Engineer: The target is a GGDEF domain-containing protein from Shewanella.

Target sequence: MSIISVAMLDIDFFKRVNDTHGHDIGDIVLKEFAHRLSNKFKQDCIVARLGGEEFVVAMPGVECDTATSLMEEFRESLLTLPFIIDDMQLDISSSIGLAVTEVGKSASMIEDLLKSADLALYRAKSEGRNKVCVAS

Starting minibinder: SKEEELRDLREYLRENIIVPGSEPSEEEKEAARDFFIFALEFIVNPEDASREAFAEAAKKRGFERFLKR

Here is the predicted structure of the unmutated complex.
């Protein structure tokens, strides 16, 4: 494969979920978020949780325009399909940083790719959250 | 086949790339990130796509703690 896209995702205001509803509810939110992410990005993708509310999706062979559309679809799905937990509706959104690179161009290719996605994620959070930013 | 081995390895990774609890330390997050980078580098340039080759390479790099038995 000659191209790979990586998205870094963060659940917006997740500490507020824990502070308001307790860690039990927060853990359910994390599990449901992971479930939705894994359902959208199946066998050709790698989905992982890197931290408390931070997730990553690797999309080998997926070009930038397609990866962007997939991330926007996921982001919007969170808004249109709210989280229902113990009959309570929680409004969950995500900030997403996306980066793309060609495979095999340097020894630090994947590390640089993740750094670029991280910077794009930081931009998404700085620019108001609940958005996809693509690295330049 | 090599395609089947890659699919099996990707499935294993989806089940085994697990990061610690809800509030990991910065060191724990960095370790998980390093393992993810390693795993992704392995699958995008596989010379041997087997789970055994992945586990062997991971152990050589010090990532054994991330492997399930």
């Amino acid at each position: 494969m000659s191209i790979i896209s990586v998205a870094m995702l963060d659940i917006d205001f997740f500490k507020r979920v824990n502070d308001t509803h307790g860690h039990d509810i927060g853990d359910i939110v994390l599990k449901e978020f992971a479930h939705r992410l894994s359902n959208k990005f199946k066998q050709d993708c790698i989905v992982a949780r890197l931290g408390g509310e931070e997730f990553v999706v690797a999309m080998p062979g997926v070009e930038c325009d397609t990866a962007t559309s997939l991330m926007e679809e996921f982001r919007e799905s969170l808004l249109t399909l709210p989280f229902i937990i113990d009959d309570m509706q929680l409004d969950i959104s995500s900030s997403i940083g996306l980066a793309v690179t060609e495979v095999g161009k340097s020894a630090s290719m994947i590390e640089d790719l993740l750094k670029s996605a991280d910077l794009a994620l930081y931009r998404a959070k700085s620019e108001g959250r609940n958005k996809v930013c693509v690295a330049s | 086949s090599k395609e089947e081995e890659l699919r099996d390895l990707r499935e294993y990774l989806r089940e085994n790339i697990i990061v610690p609890g809800s509030e990991p330390s910065e060191e724990e997050k960095e370790a998980a990130r390093d393992f993810f980078i390693f795993a992704l580098e392995f699958i995008v340039n596989p010379e041997d796509a087997s789970r055994e080759a992945f586990a062997e390479a991971a152990k050589k790099r010090g990532f054994e703690r991330f492997l399930k038995r």

All structures and effects on binding here come from a computer model, not from measurement.

What does F36K+L40E do in the binder's second helix?

Analyst: It is predicted to weaken binding greatly, so the starting design remains the incumbent. Binder Phe36 rests against target Ala48, Leu50, Val56 and Leu114, and binder Leu40 against target Ile4, Ala58 and Ile110. The variant cannot be placed reliably on the target. Burying charges in this nonpolar patch is probably costly, though the two mutations' effects cannot be separated.

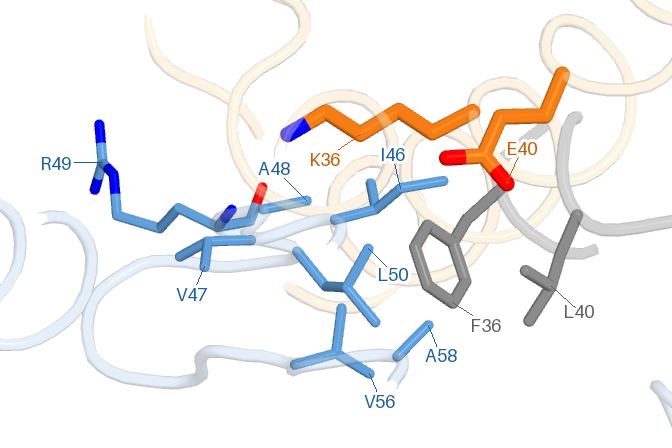
F36K+L40E laid onto the earlier pose, with old side chains gray, new ones orange, and target residues including Ala48, Leu50, Val56 and Ala58 blue. The close-ups each come from a single predicted structure, whose polar contacts are dashed; the text goes by what most predictions agree on, which may be fewer bonds.

Engineer: What about I17S in the first helix?

Analyst: It ranks about the same and is not kept. Binder Ile17 touches target Ala48, while the small, polar serine finds no lasting partner. That isoleucine contact seems to contribute little.

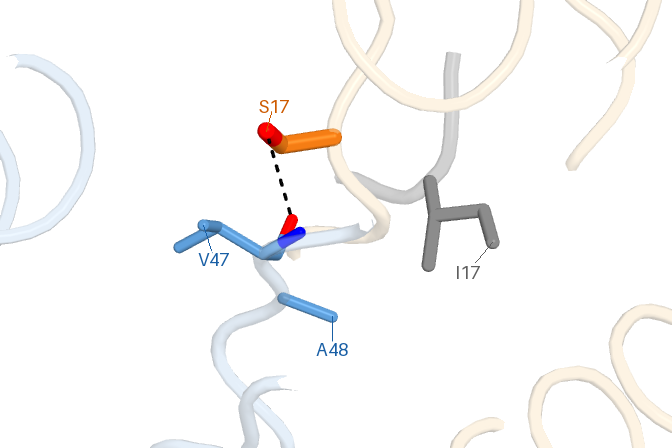
I17S near target Val47 and Ala48, with the old binder laid onto the new pose.

Engineer: And L40V+N45W?

Analyst: It scores level with the incumbent, which stays. The shorter binder Val40 keeps target Ala58 and Ile110 but loses Ile4. In the following loop, binder Trp45 lies against target Val103, Gly104 and Met109, a patch the asparagine only grazes. A loss and a gain may cancel, or both may be minor.

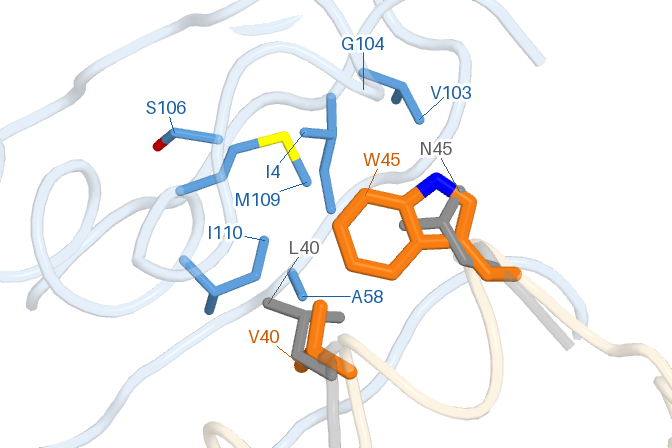
L40V+N45W with target Ile4, Ala58, Val103, Gly104, Met109 and Ile110.

Engineer: How does I17L+I18L fare, where the first helix becomes a loop?

Analyst: It ranks better and becomes the incumbent. Binder Leu17 keeps the contact with target Ala48 and adds a backbone-to-backbone hydrogen bond with target Arg49. Binder Leu18 settles against target Val47 and Ala48, whereas the isoleucine has no stable partner. The backbone of binder Val19 also bonds to target Arg49, although binder Arg14 loses its bond to target Cys45. Leucine branches farther from the backbone than isoleucine, which may let this segment fit the target's strand more closely. The credit belongs to the pair.

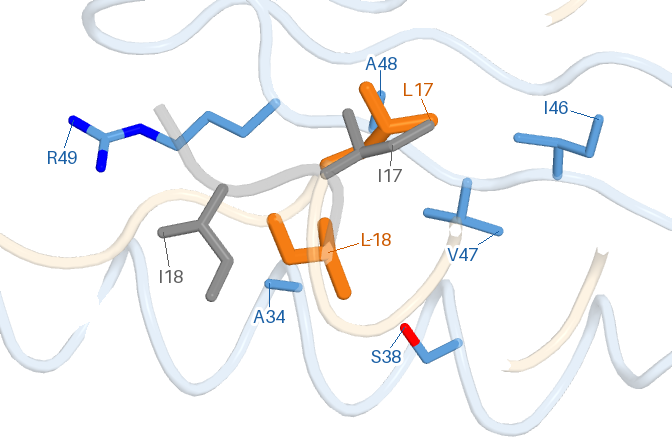
I17L+I18L near target Val47, Ala48 and Arg49, with the old binder laid onto the new pose.

Engineer: What comes of R14S+K29E, one in each helix?

Analyst: Predicted binding is essentially unchanged, so neither is carried forward. Binder Arg14 hydrogen-bonds to the backbone of target Ser38, Phe41 and Lys42; serine bonds to that of target Val47 instead. Binder Glu29 keeps the lysine's contact with target Gly51 and adds a bond to the Gly52 backbone. These exchanges appear to balance out.

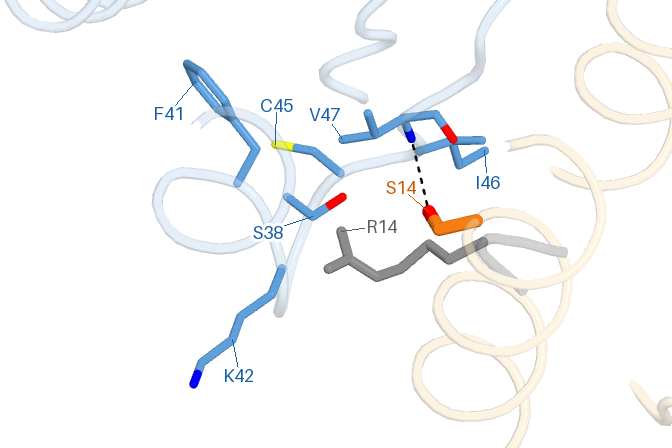
R14S with target Ser38, Phe41, Lys42 and Val47.

Engineer: And L18F+R33W?

Analyst: That variant is a poorer predicted binder and is dropped. In the second helix, binder Trp33 trades the arginine's salt bridge to target Asp118 for contact with target Met8, Leu50 and Leu114. Binder Phe18 sits on target Arg49 instead of Val47 and Ala48, and binder Leu17 and Gly21 lose their backbone bonds to that arginine. The ring may displace the loop, but either mutation could be responsible.

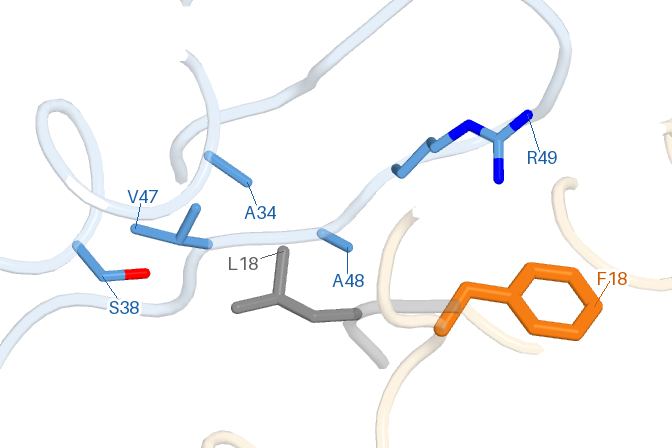
L18F with target Val47, Ala48 and Arg49.

Engineer: What about R10K+S22G+P24M+K29E?

Analyst: It is predicted to strengthen binding, and all four mutations are kept. In the loop, binder Gly22 makes backbone hydrogen bonds to target Asp27 and Arg49, where serine hardly engages. Binder Met24 extends the proline's contact with target Gly51 to Arg49 and Leu50. Binder Glu29 again bonds to target Gly52, while Lys10, in the binder's first helix, gives up the arginine's salt bridge to target Asp44. Adding glycine and removing proline may free the loop to follow the target's surface, though no mutation is isolated.

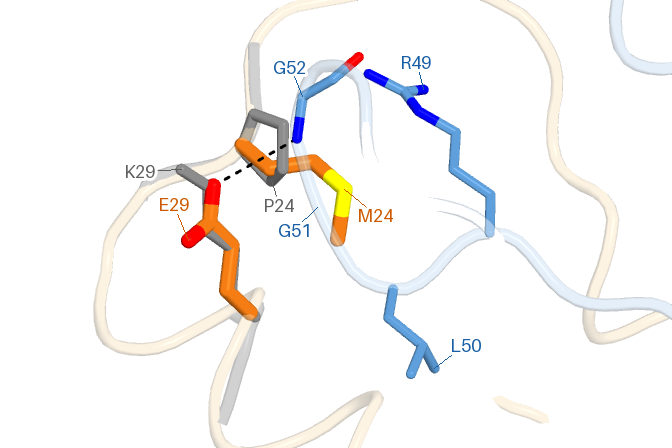
P24M+K29E with target Arg49, Leu50, Gly51 and Gly52.

Engineer: How does R14Q compare?

Analyst: It ranks alongside the incumbent and is set aside. Binder Gln14 loses the arginine's hydrogen bonds to target Ser38, Phe41 and Lys42. Those bonds may be worth little, or shifts elsewhere may compensate, such as a salt bridge from binder Lys10 to target Asp44.

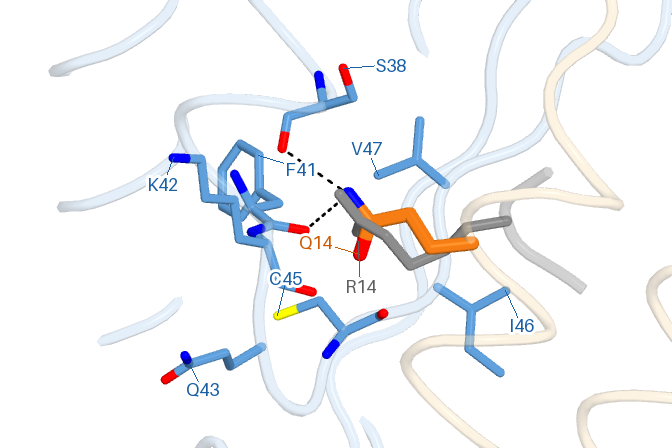
R14Q with target Ser38, Phe41, Lys42 and Cys45.

Engineer: And E23Q in the loop?

Analyst: It makes no clear predicted difference, and the incumbent stands. Glutamate and glutamine alike only brush target His23, so the charge seems unimportant here.

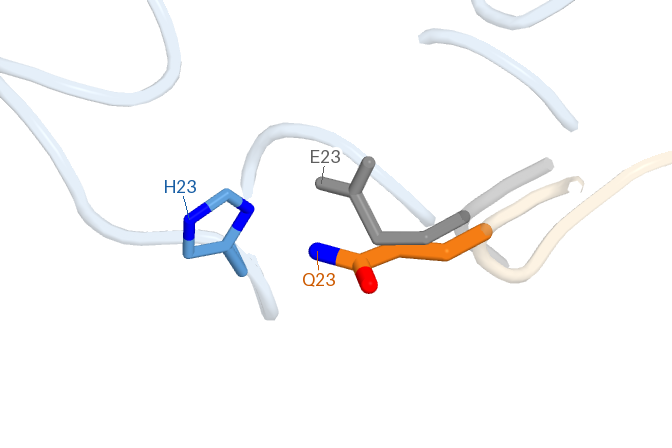
E23Q beside target His23.

Engineer: What does R14S do alone?

Analyst: It scores above the incumbent and replaces it. Binder Ser14 exchanges the arginine's bonds to target Ser38, Phe41 and Lys42 for a hydrogen bond to the target Val47 backbone, and binder Leu13 now meets target Ile46. A short polar side chain may let the helix settle against the strand. Since R14S+K29E is neutral in the earlier design, the benefit seems to depend on the surrounding sequence.

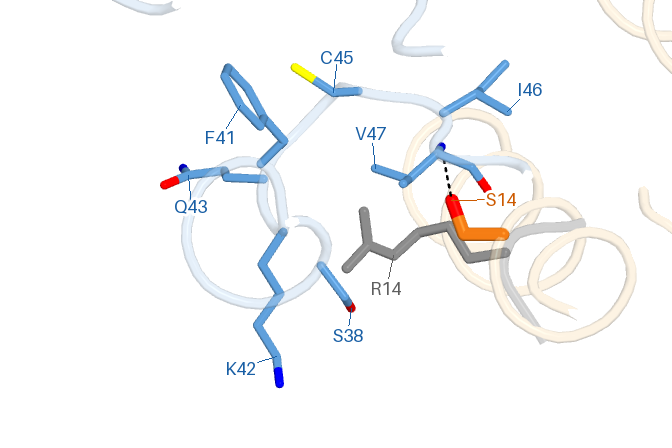
R14S with target Ser38, Phe41, Lys42, Ile46 and Val47.

Engineer: What about K10M+S14R+G21D?

Analyst: It ranks about equal and is not adopted. Binder Met10 adds target Cys45 and Pro60 to the lysine's contacts with Asp44 and Ile46. Binder Asp21, replacing a loosely engaged loop glycine, forms a salt bridge with target Lys31. Binder Arg14 returns from target Val47 to Ser38 and Phe41. The new contacts may offset the loss of serine.

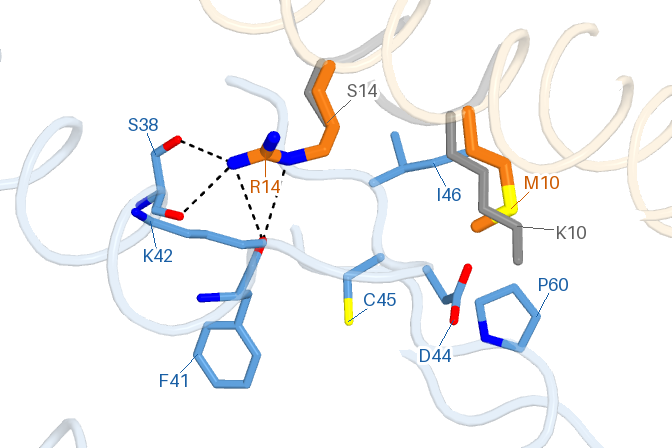
K10M+S14R with target Ser38, Phe41, Asp44, Ile46 and Pro60.

Engineer: And P20V+E41H?

Analyst: Predicted binding holds steady, as does the incumbent. In the loop, binder Val20 reaches target Leu30 and Lys31, whereas proline only skims target Arg49. In the second helix, binder His41 keeps the glutamate's contact with target Ile110, adds Ala107 and bonds to the target Lys105 backbone. The extra contacts bring no evident gain.

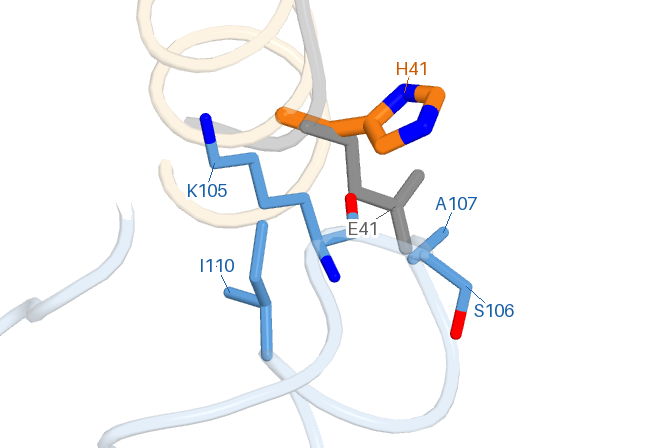
E41H with target Lys105, Ser106, Ala107 and Ile110.

Engineer: How does K10R+L17I+L40A fare?

Analyst: It is expected to hurt and is discarded. Binder Ile17 lacks the leucine's backbone bond to target Arg49, and binder Ser14 and Leu18 lose hold of target Val47. Binder Ala40 retains target Ile110 but not Ile4 or Ala58. Binder Arg10 regains a salt bridge to target Asp44 but leaves Ile46. A looser fit along the strand and an underfilled nonpolar patch are both plausible causes.

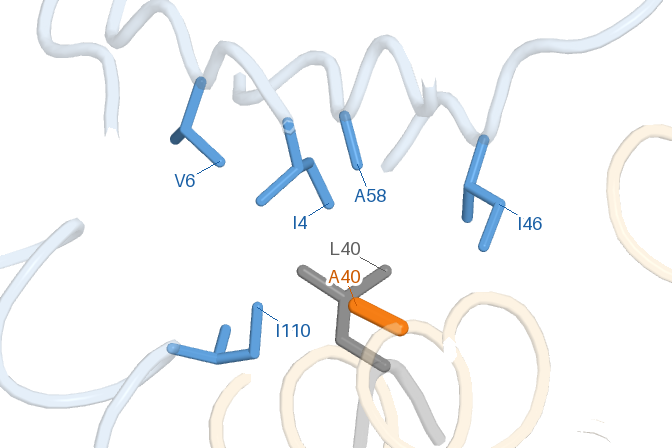
L40A with target Ile4, Ala58 and Ile110.

Engineer: What about G22K+R33I+I43F?

Analyst: It scores below the incumbent, which stays. Binder Lys22 keeps the backbone bond to target Arg49 but loses the one to Asp27. Binder Ile33 touches target Leu50, giving up Leu114 and the Asp118 salt bridge. Late in the second helix, binder Phe43 presses more closely than isoleucine on target Met1, Ile46 and Pro60. The lost contacts may outweigh that added packing.

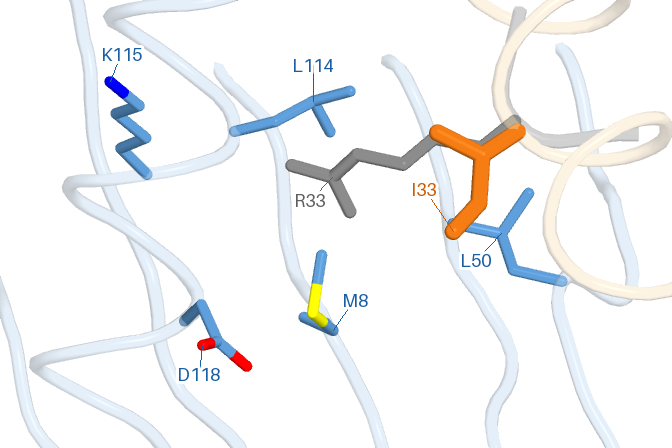
R33I with target Leu50, Leu114 and Asp118.

Engineer: And P20V by itself?

Analyst: It ranks much the same and is left out. Binder Val20 again leans on target Leu30 and Lys31, suggesting that nonpolar contact with this target helix adds little over proline.

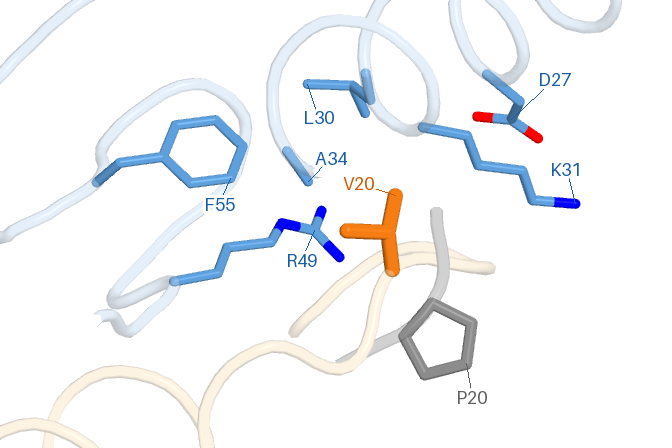
P20V with target Leu30, Lys31 and Arg49.

Engineer: What does E64D do?

Analyst: It is predicted to be neutral and is not retained. Neither acidic side chain at this binder loop position stays in touch with the target.

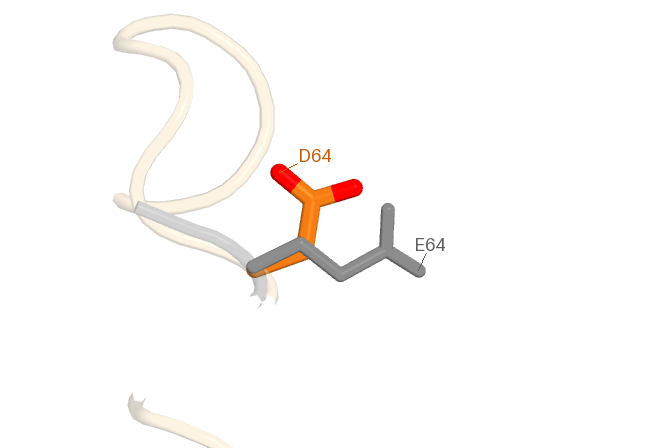
E64D, with no target residue close enough to be drawn.

Engineer: How about R7Y+L18F+P20I+E23N?

Analyst: It ranks far worse and is rejected. Binder Leu18 nestles among target Ala34, Val47, Ala48 and Phe55, but phenylalanine merely grazes target Ser38. Binder Ser14 and Leu17 lose their bonds to the target's strand, although the binder Ile20 backbone bonds to target Arg49. Binder positions 7 and 23 are peripheral before and after. Both Phe18 variants lose the binder's Leu17 bond and rank worse, suggesting that the ring fits poorly, though neither tests it alone.

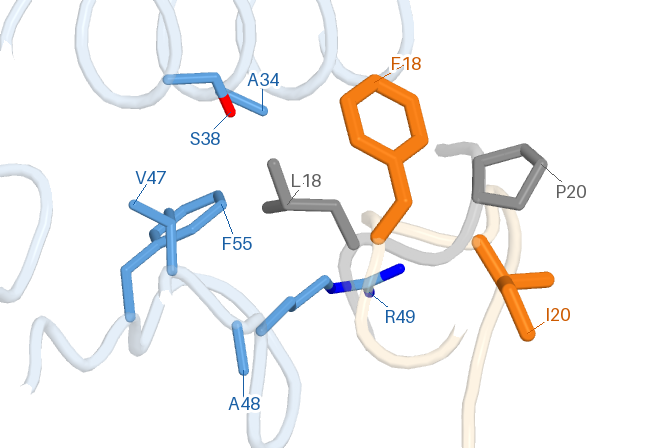
L18F+P20I with target Ala34, Ser38, Val47, Ala48, Arg49 and Phe55.

Engineer: And E5Q+L13A+E41H?

Analyst: It is a better predicted binder and becomes the incumbent. Binder His41 lies against target Ser106, Ala107 and Ile110, where glutamate meets only Ile110. In the binder's first helix, Ala13 largely gives up the leucine's contact with target Ile46, and position 5 has no lasting contact either way. Binder Ile37 gains target Ala107 and binder Val44 gains target Ile4, while binder Arg33 loses its salt bridge and binder Phe36 loses target Ala48 and Leu50. E41H brings no gain alongside P20V, so histidine cannot simply take the credit, and the contacts leave the cause unclear.

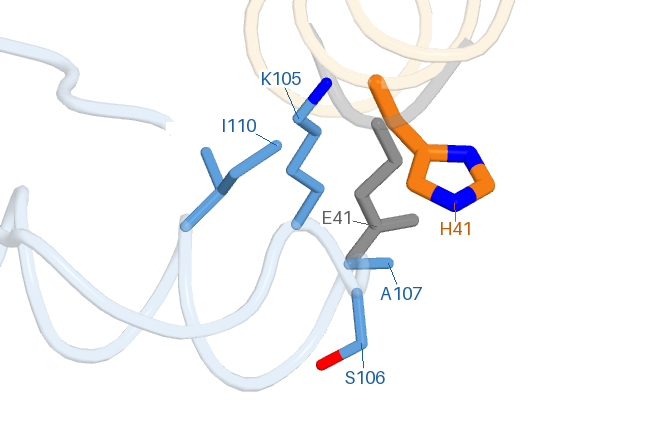
E41H with target Lys105, Ser106, Ala107 and Ile110.

Engineer: Which design is best overall?

Analyst: This incumbent, which ranks far above the start and has a confidently predicted interface. It carries E5Q+R10K+L13A+R14S+I17L+I18L+S22G+P24M+K29E+E41H.

Final sequence: SKEEQLRDLKEYASENLLVPGGEMSEEEEEAARDFFIFALHFIVNPEDASREAFAEAAKKRGFERFLKR

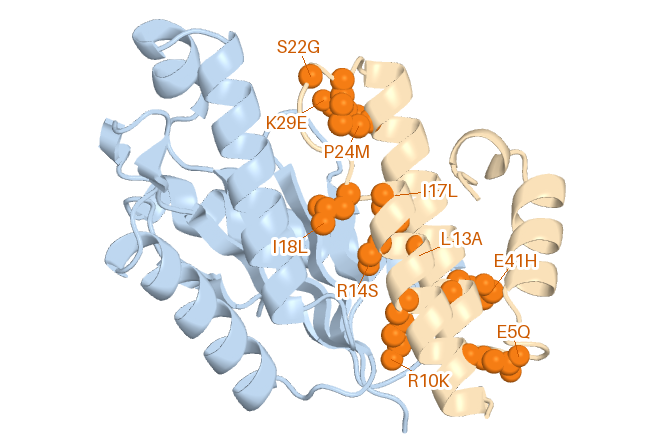
The final complex, with the target pale blue, the binder pale orange and side chains that differ from the start as orange spheres.

Engineer: What does this target want from a binder?

Analyst: The predictions favor a nonpolar face on the second helix, with binder Phe36, Ile37 and Leu40 covering target Ile46, Val56, Ala58, Ile110 and Leu114. They also favor a close fit along the target strand from Val47 to Arg49. That means leucines at binder positions 17 and 18 and, with the remodelled loop, a small hydrogen-bonding serine at 14. In that loop, binder Gly22 and Met24 are favored as part of a group, with the loop backbone bonding to target Asp27 and Arg49.

Judging from combined mutations, the predictions argue against charges at binder positions 36 and 40, alanine at 40 and phenylalanine at 18. Both variants with a nonpolar replacement for binder Arg33 also rank worse, although its salt bridge appears dispensable. Binder positions 20, 23 and 64 tolerate the single mutations tried. Extra side-chain contacts often bring no predicted gain, so the priority is to preserve the nonpolar patch and the backbone bonds along the strand.